# Mutating a minibinder against ClpS

Our target is the ATP-dependent Clp protease adapter protein ClpS, from Neisseriaceae.

Target sequence: MNNPTTRQDSDTLLQRQETPPLKRYGVFLLNDDYTTMEFVVEVLTEIFMLGEEQAVAVMLLVHHEGKGLCGTYTRDVAQTKQQQVMQRAKAQEFPLQCIVEEV

Starting minibinder: MSLEERERERLLKRGRIEGLAAIYSALYFAEVKGNLSEEDRQAIRNIFESVISFFEAAGEEESARRAKRLKEEFFQ

In silico complex, binder last:
């Protein structure tokens, strides 16, 4: 007896309802007067995997608007990215700030 | 890589970033201003052409191709 379509797996439907989507977090760079353009582009290409054109565009948004979105991730990944940025900035003594915000 | 090669590579990368930044700054200005005059459009075209010439002279052929594509998309 083969009547699968109208029955639609109710366990699948209940499983979908019981598993809410993961929250998304944006990782942002903040503008400052001391961090070089080259360092910001390096961070964007190496940590956030942006292409060079995209990285330059984001770097200029940071400069002109004070803040620029680098990428959107799950919470743990976003926090890891933030930590990687802060560690690199500290190593080169740049005051670059990186924040994580729910989006 | 030798010290000289690392320094040369660093300077070439800086030039590439500065060229791209000039293009994207012009595009940002165009977006903010809106209603571009013919003088505005010619100024933006001159920036593209100068950066493309710089990339070609520096042997940055991929960067030159990307800049040409952006120019074509902006002025079509």

Every structure here is a prediction, and every binding outcome is computed from those structures rather than measured.

1. We begin with two binder mutations, R14->E in helix 1 and R66->L in helix 3. Neither arginine has contacts we can trust, since the starting design cannot be placed reliably on ClpS. Computed binding goes down, and we keep the starting design as the parent sequence. The candidate's placement is uncertain too, so contacts cannot explain the drop.

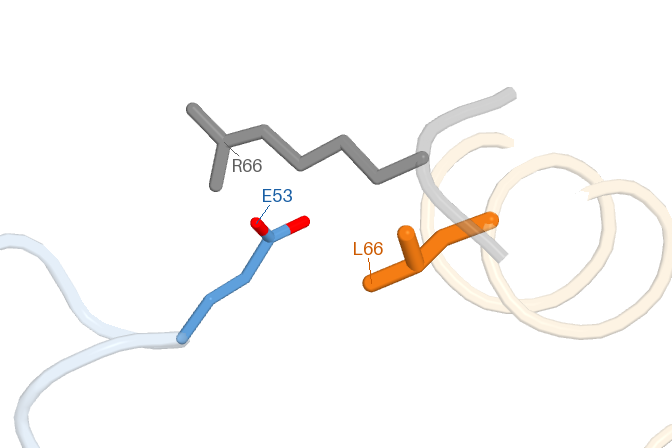
R66->L near target E53, with the old side chain in gray, the new one in orange and target residues in blue. Throughout, dashed lines are the polar contacts of just the one model drawn; only those that persist from model to model count as bonds in the text.

2. Next come Y24->F and S25->D, helix 1 neighbors with no dependable contacts so far. Computed binding goes up sharply, and this becomes the parent sequence. We now have a credible complex: F24 rests against target E53, V56 and A57, while D25 hydrogen-bonds to target H64. Shedding a hydroxyl may suit that partly nonpolar patch, and the carboxylate may anchor the helix, but we cannot divide the credit.

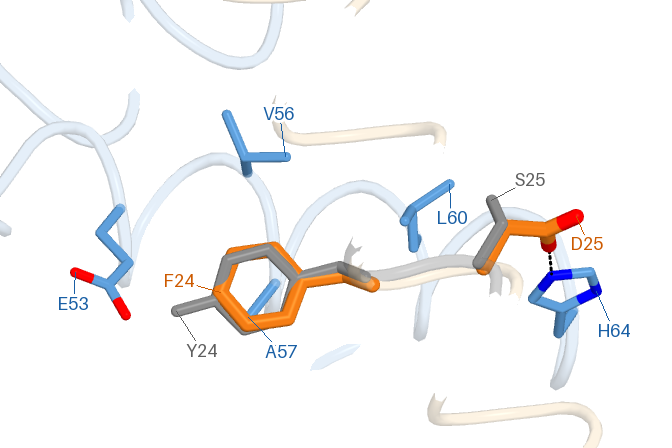
Y24->F and S25->D with target E53, V56, A57, L60 and H64.

3. Binder R16, in helix 1, lies against target E52 and forms a salt bridge with it. We try R16->S. The predicted effect is strongly negative, and the binder's placement becomes uncertain. Serine presumably lacks both the reach and the charge to hold E52.

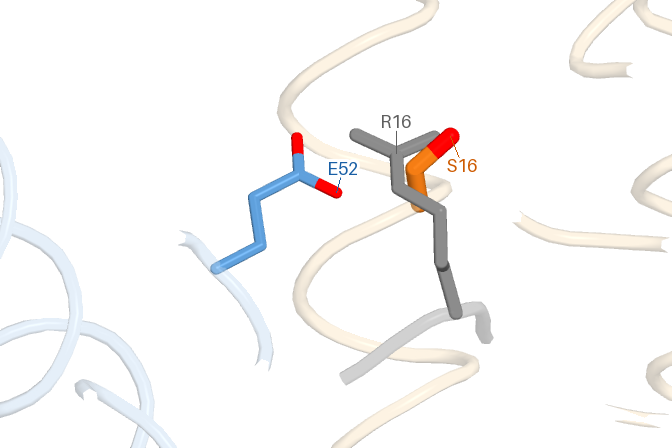
R16->S beside target E52.

4. R16->N puts an amide in place of that same partner of E52. Computed binding goes down steeply, again without a reliable complex. Asparagine can hydrogen-bond, but it is short and neutral, which suggests that polarity alone is not enough here.

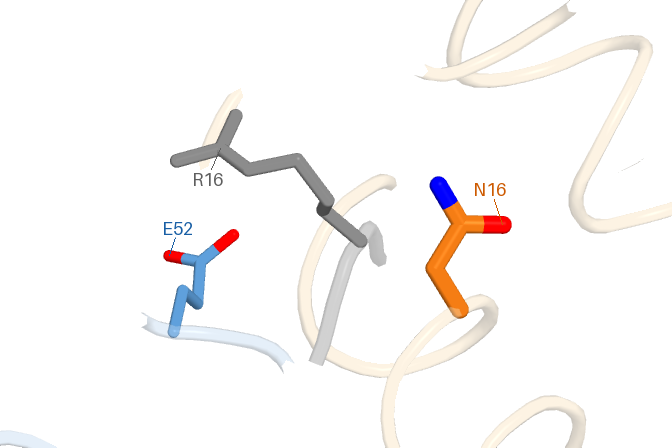
R16->N beside target E52, with the candidate laid onto the parent's pose.

5. Now take K13->R with F24->K. In helix 1, K13 just grazes target E52, while F24 covers E53, V56 and A57. The predicted effect is heavily negative, and no convincing arrangement remains. Putting a charge on valine and alanine is a plausible cause, although the two mutations are not separated.

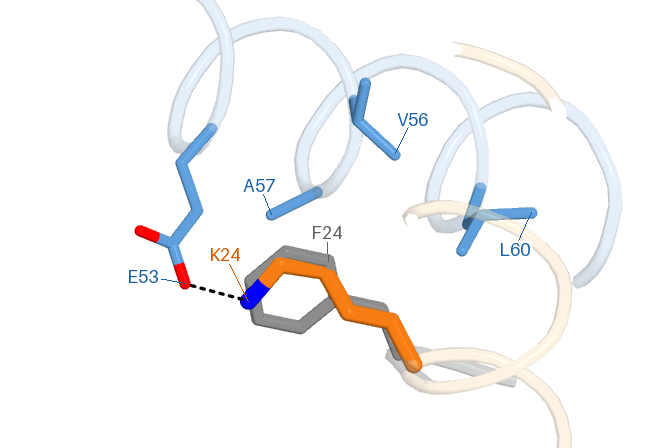
F24->K with target E53, V56, A57 and L60.

6. Farther along helix 1, Y28 leans on target H64 and E65 and hydrogen-bonds to E65. With Y28->L, computed binding goes down. Leucine keeps only the H64 contact, probably because it is shorter and has no hydroxyl to offer the glutamate.

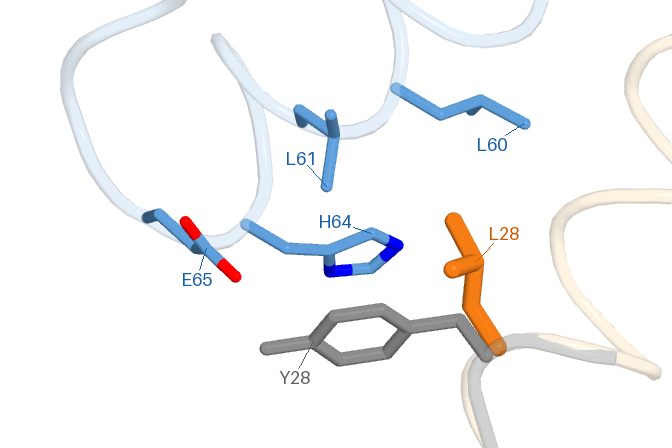
Y28->L with target L60, L61, H64 and E65.

7. This candidate combines I17->K and R66->D. Binder I17, in helix 1, sits against target E38 and V41, and R66 makes a salt bridge with E53. Computed binding goes down a long way, leaving the complex undefined. Either mutation could be responsible: lysine brings charge to a valine contact, and aspartate should repel E53.

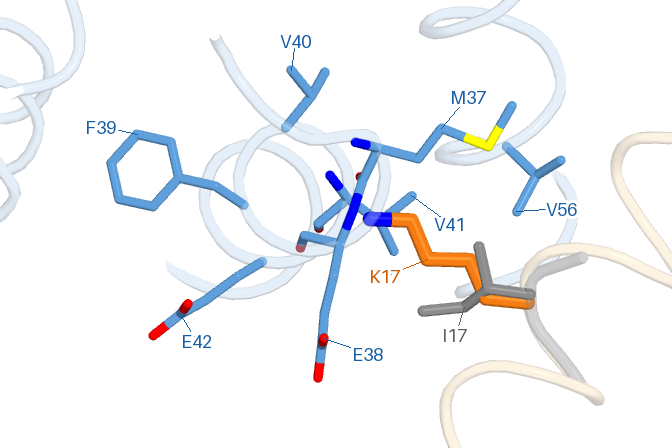
I17->K among target residues including E38, V41 and V56, with the candidate laid onto the parent's pose.

8. L20->W enlarges a helix 1 residue that touches target E53 and V56. The predicted effect is positive, so we carry it forward. Tryptophan meets the same two residues, and binder I17 now reaches V56 as well. The broad ring likely covers this surface more fully.

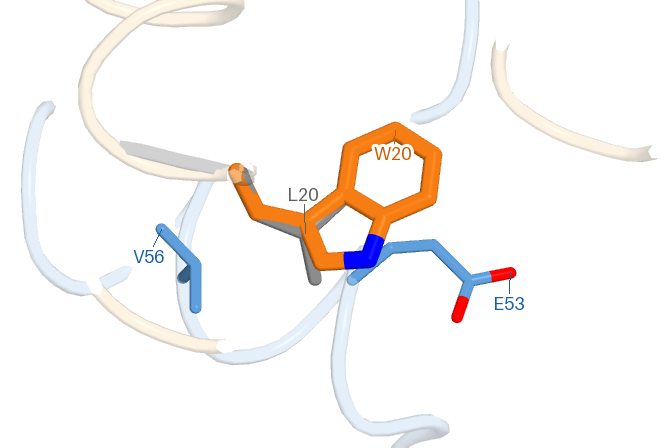
L20->W with target E53 and V56, with the old binder laid onto the new pose.

9. I17->V trims one carbon from the side chain contacting target V41 and V56. Computed binding goes down. Valine retains both partners, and binder Y28 even regains its hydrogen bond to E65, so the contacts offer no clear explanation. Perhaps the smaller residue fits less snugly.

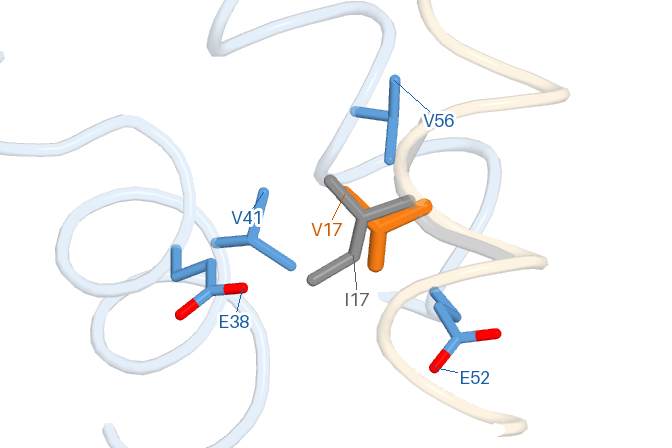
I17->V with target E38, V41, E52 and V56.

10. Here we pair R16->G with A30->G, both in helix 1. R16 holds target E52, while A30 has no consistent partner. The predicted effect is severely negative, and the binder no longer docks reliably. Losing the salt bridge fits the earlier R16 results, and glycines may also loosen the helix.

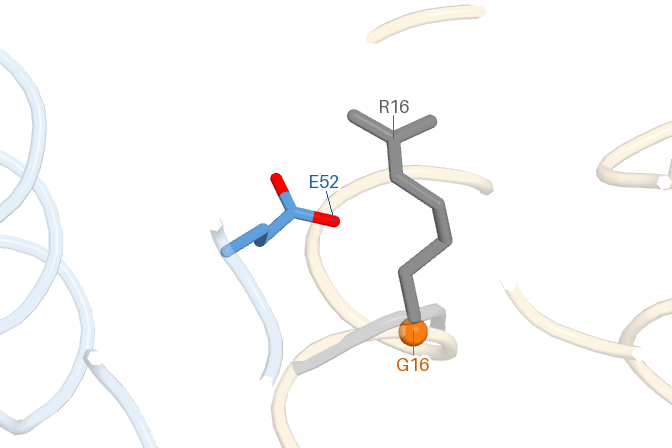
R16->G beside target E52, with the candidate laid onto the parent's pose.

11. I17->K returns, this time with Y28->R. The isoleucine contacts target V41 and V56, and the tyrosine contacts H64 and E65. Computed binding goes down sharply, with no trustworthy complex to inspect. Both candidates carrying K17 fare this way, hinting that the valines disfavor charge, though lysine is never tested alone.

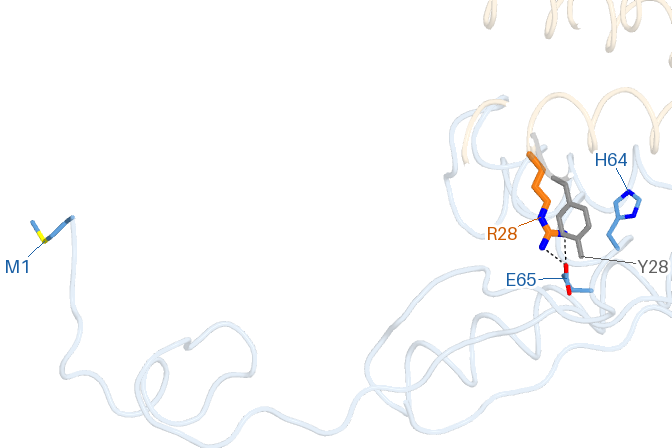
Y28->R with target M1, H64 and E65.

12. F24->N replaces the ring lying over target E53, V56 and A57. The predicted effect is strongly negative, and the docking becomes doubtful. This single mutation suggests that position 24 needs nonpolar bulk, in keeping with the earlier lysine result.

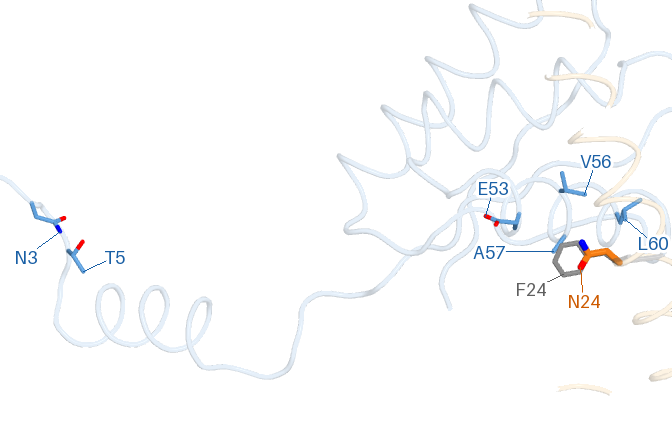
F24->N with nearby target residues, including E53, V56, A57 and L60.

13. Over in helix 3, L70 makes no lasting contact with ClpS. We try L70->K. Computed binding goes up, giving us a new parent sequence. K70 forms a salt bridge with target E53, so the gain probably comes from bringing a long, positive side chain within reach of that acid.

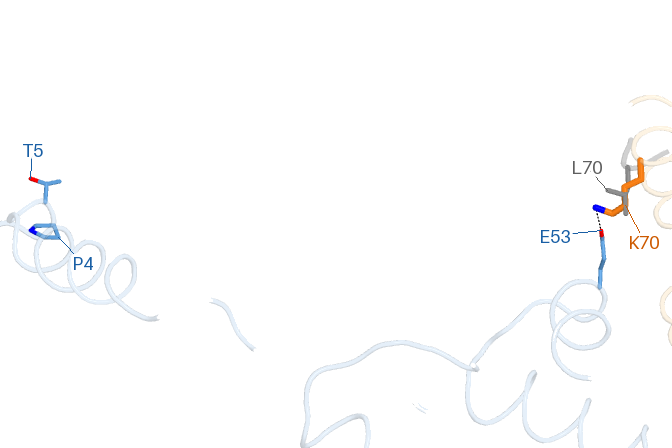
L70->K with target P4, T5 and E53.

14. We combine I17->V, at the contact with target V41 and V56, and K70->H, at the salt bridge to E53. The predicted effect is negative. V17 keeps both valines and adds E52, H70 makes only a hydrogen bond to E53, and binder Y28 loses a contact with L61. Histidine's weaker charge may matter, but I17->V has already lowered computed binding by itself.

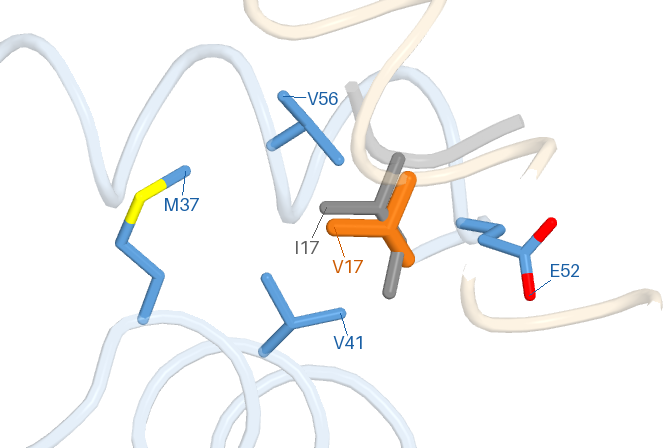
I17->V with target M37, V41, E52 and V56.

15. Next are K13->R and R66->S. K13 brushes target E52, and R66 shares E53 with K70 through a salt bridge. Computed binding goes up, and both mutations join the parent sequence. R13 lightly touches E38, V41, E42 and E52, while S66 hydrogen-bonds to E53. Arginine may suit that acidic region, and K70 may make a second positive charge at E53 unnecessary, but neither mutation is isolated.

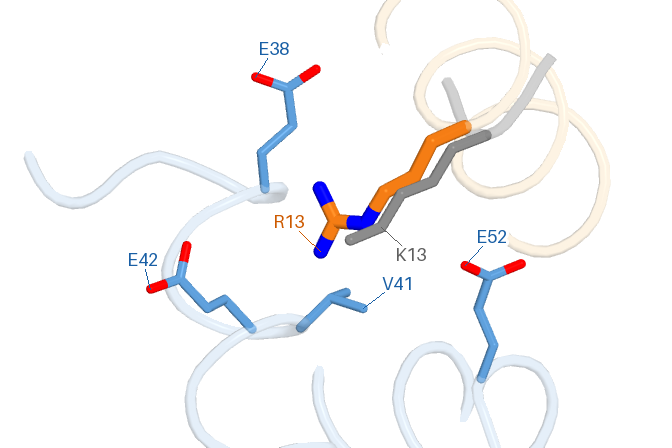
K13->R with target E38, V41, E42 and E52.

16. S50->A in helix 2 and A64->Y in helix 3 alter binder residues without regular target partners. The predicted effect is roughly neutral, so the parent sequence stays. Neither replacement engages ClpS, which likely explains why little changes.

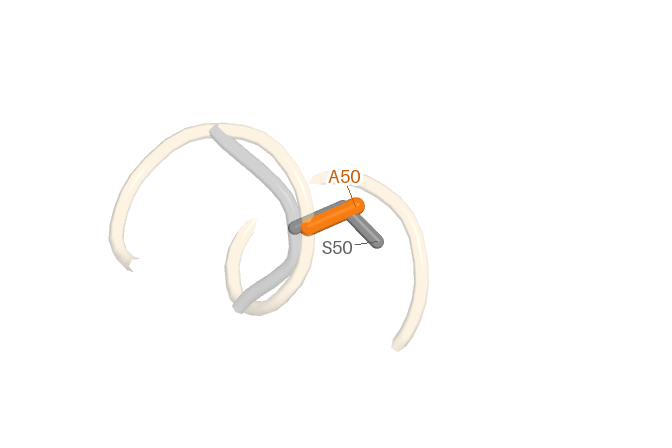
S50->A, with no target residue close enough to be drawn.

17. R16->N now comes with W20->Y. R16 pairs with target E52, and W20 covers E53 and V56. Computed binding goes down substantially. N16 only skims E52, while Y20 contacts E52, E53 and V56. The missing salt bridge is the likelier cause, given the result for R16->N alone, though the smaller ring could contribute.

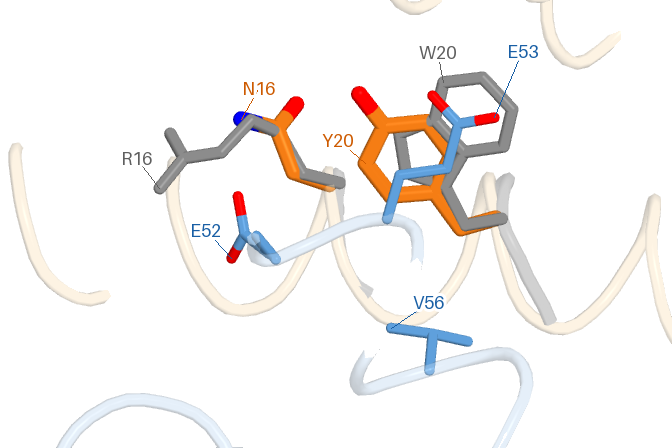
W20->Y and R16->N with target E52, E53 and V56.

18. A21->R lengthens a helix 1 residue that sits lightly against target M37, V56 and L60. The predicted effect is strongly negative. R21 presses on M37 and L60, and binder F24 gains L60, but D25 loses its hydrogen bond to H64, and Y28 loses both its L61 contact and its hydrogen bond to E65. A bulky, charged residue in this nonpolar spot appears to displace the end of the helix.

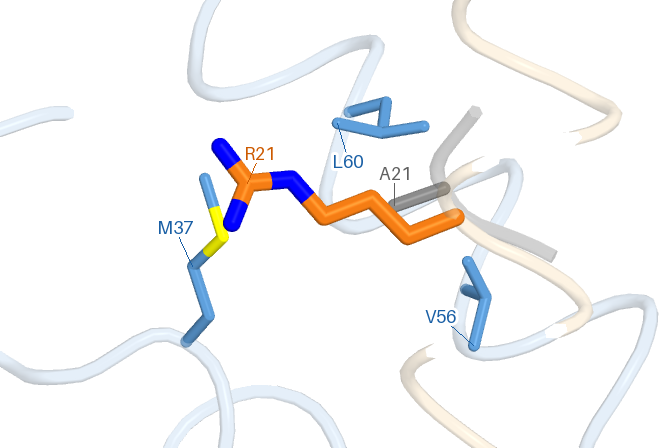
A21->R with target M37, V56 and L60.

The best design is therefore candidate 15, carrying K13->R, L20->W, Y24->F, S25->D, R66->S and L70->K. Its computed binding is far above that of the start, and its interface is predicted with confidence.

Final sequence: MSLEERERERLLRRGRIEGWAAIFDALYFAEVKGNLSEEDRQAIRNIFESVISFFEAAGEEESARSAKRKKEEFFQ

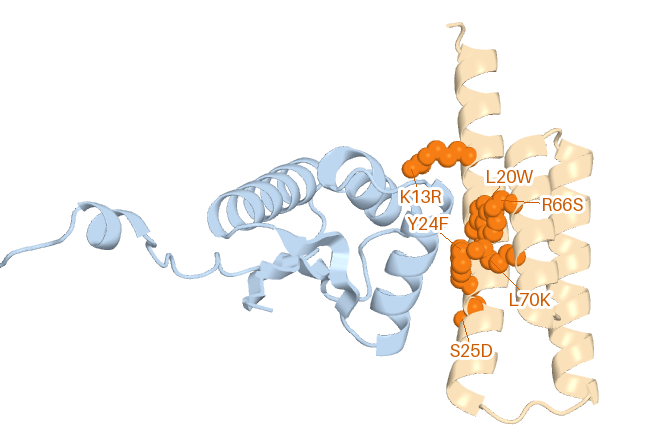
The final complex, with ClpS in pale blue, the binder in pale orange and side chains that differ from the start as orange spheres.

So what does ClpS want from a binder? The predictions favor a helix with a nonpolar face centered on target V56: isoleucine at binder position 17, reaching V41, tryptophan at 20, and phenylalanine at 24, reaching A57. A small residue at 21 seems to let that face sit close.

Around it, they favor charged and hydrogen-bonding partners. Binder R16 pairs with target E52, D25 with H64, and Y28 with E65 while also resting on L61 and H64. From helix 3, K70 pairs with E53, assisted by S66. Support for D25, R13 and S66 comes only from paired mutations.

The predictions argue against short, neutral residues at 16, polar ones at 24, arginine at 21, shrinking 17 or 28, and, less certainly, charge at 17.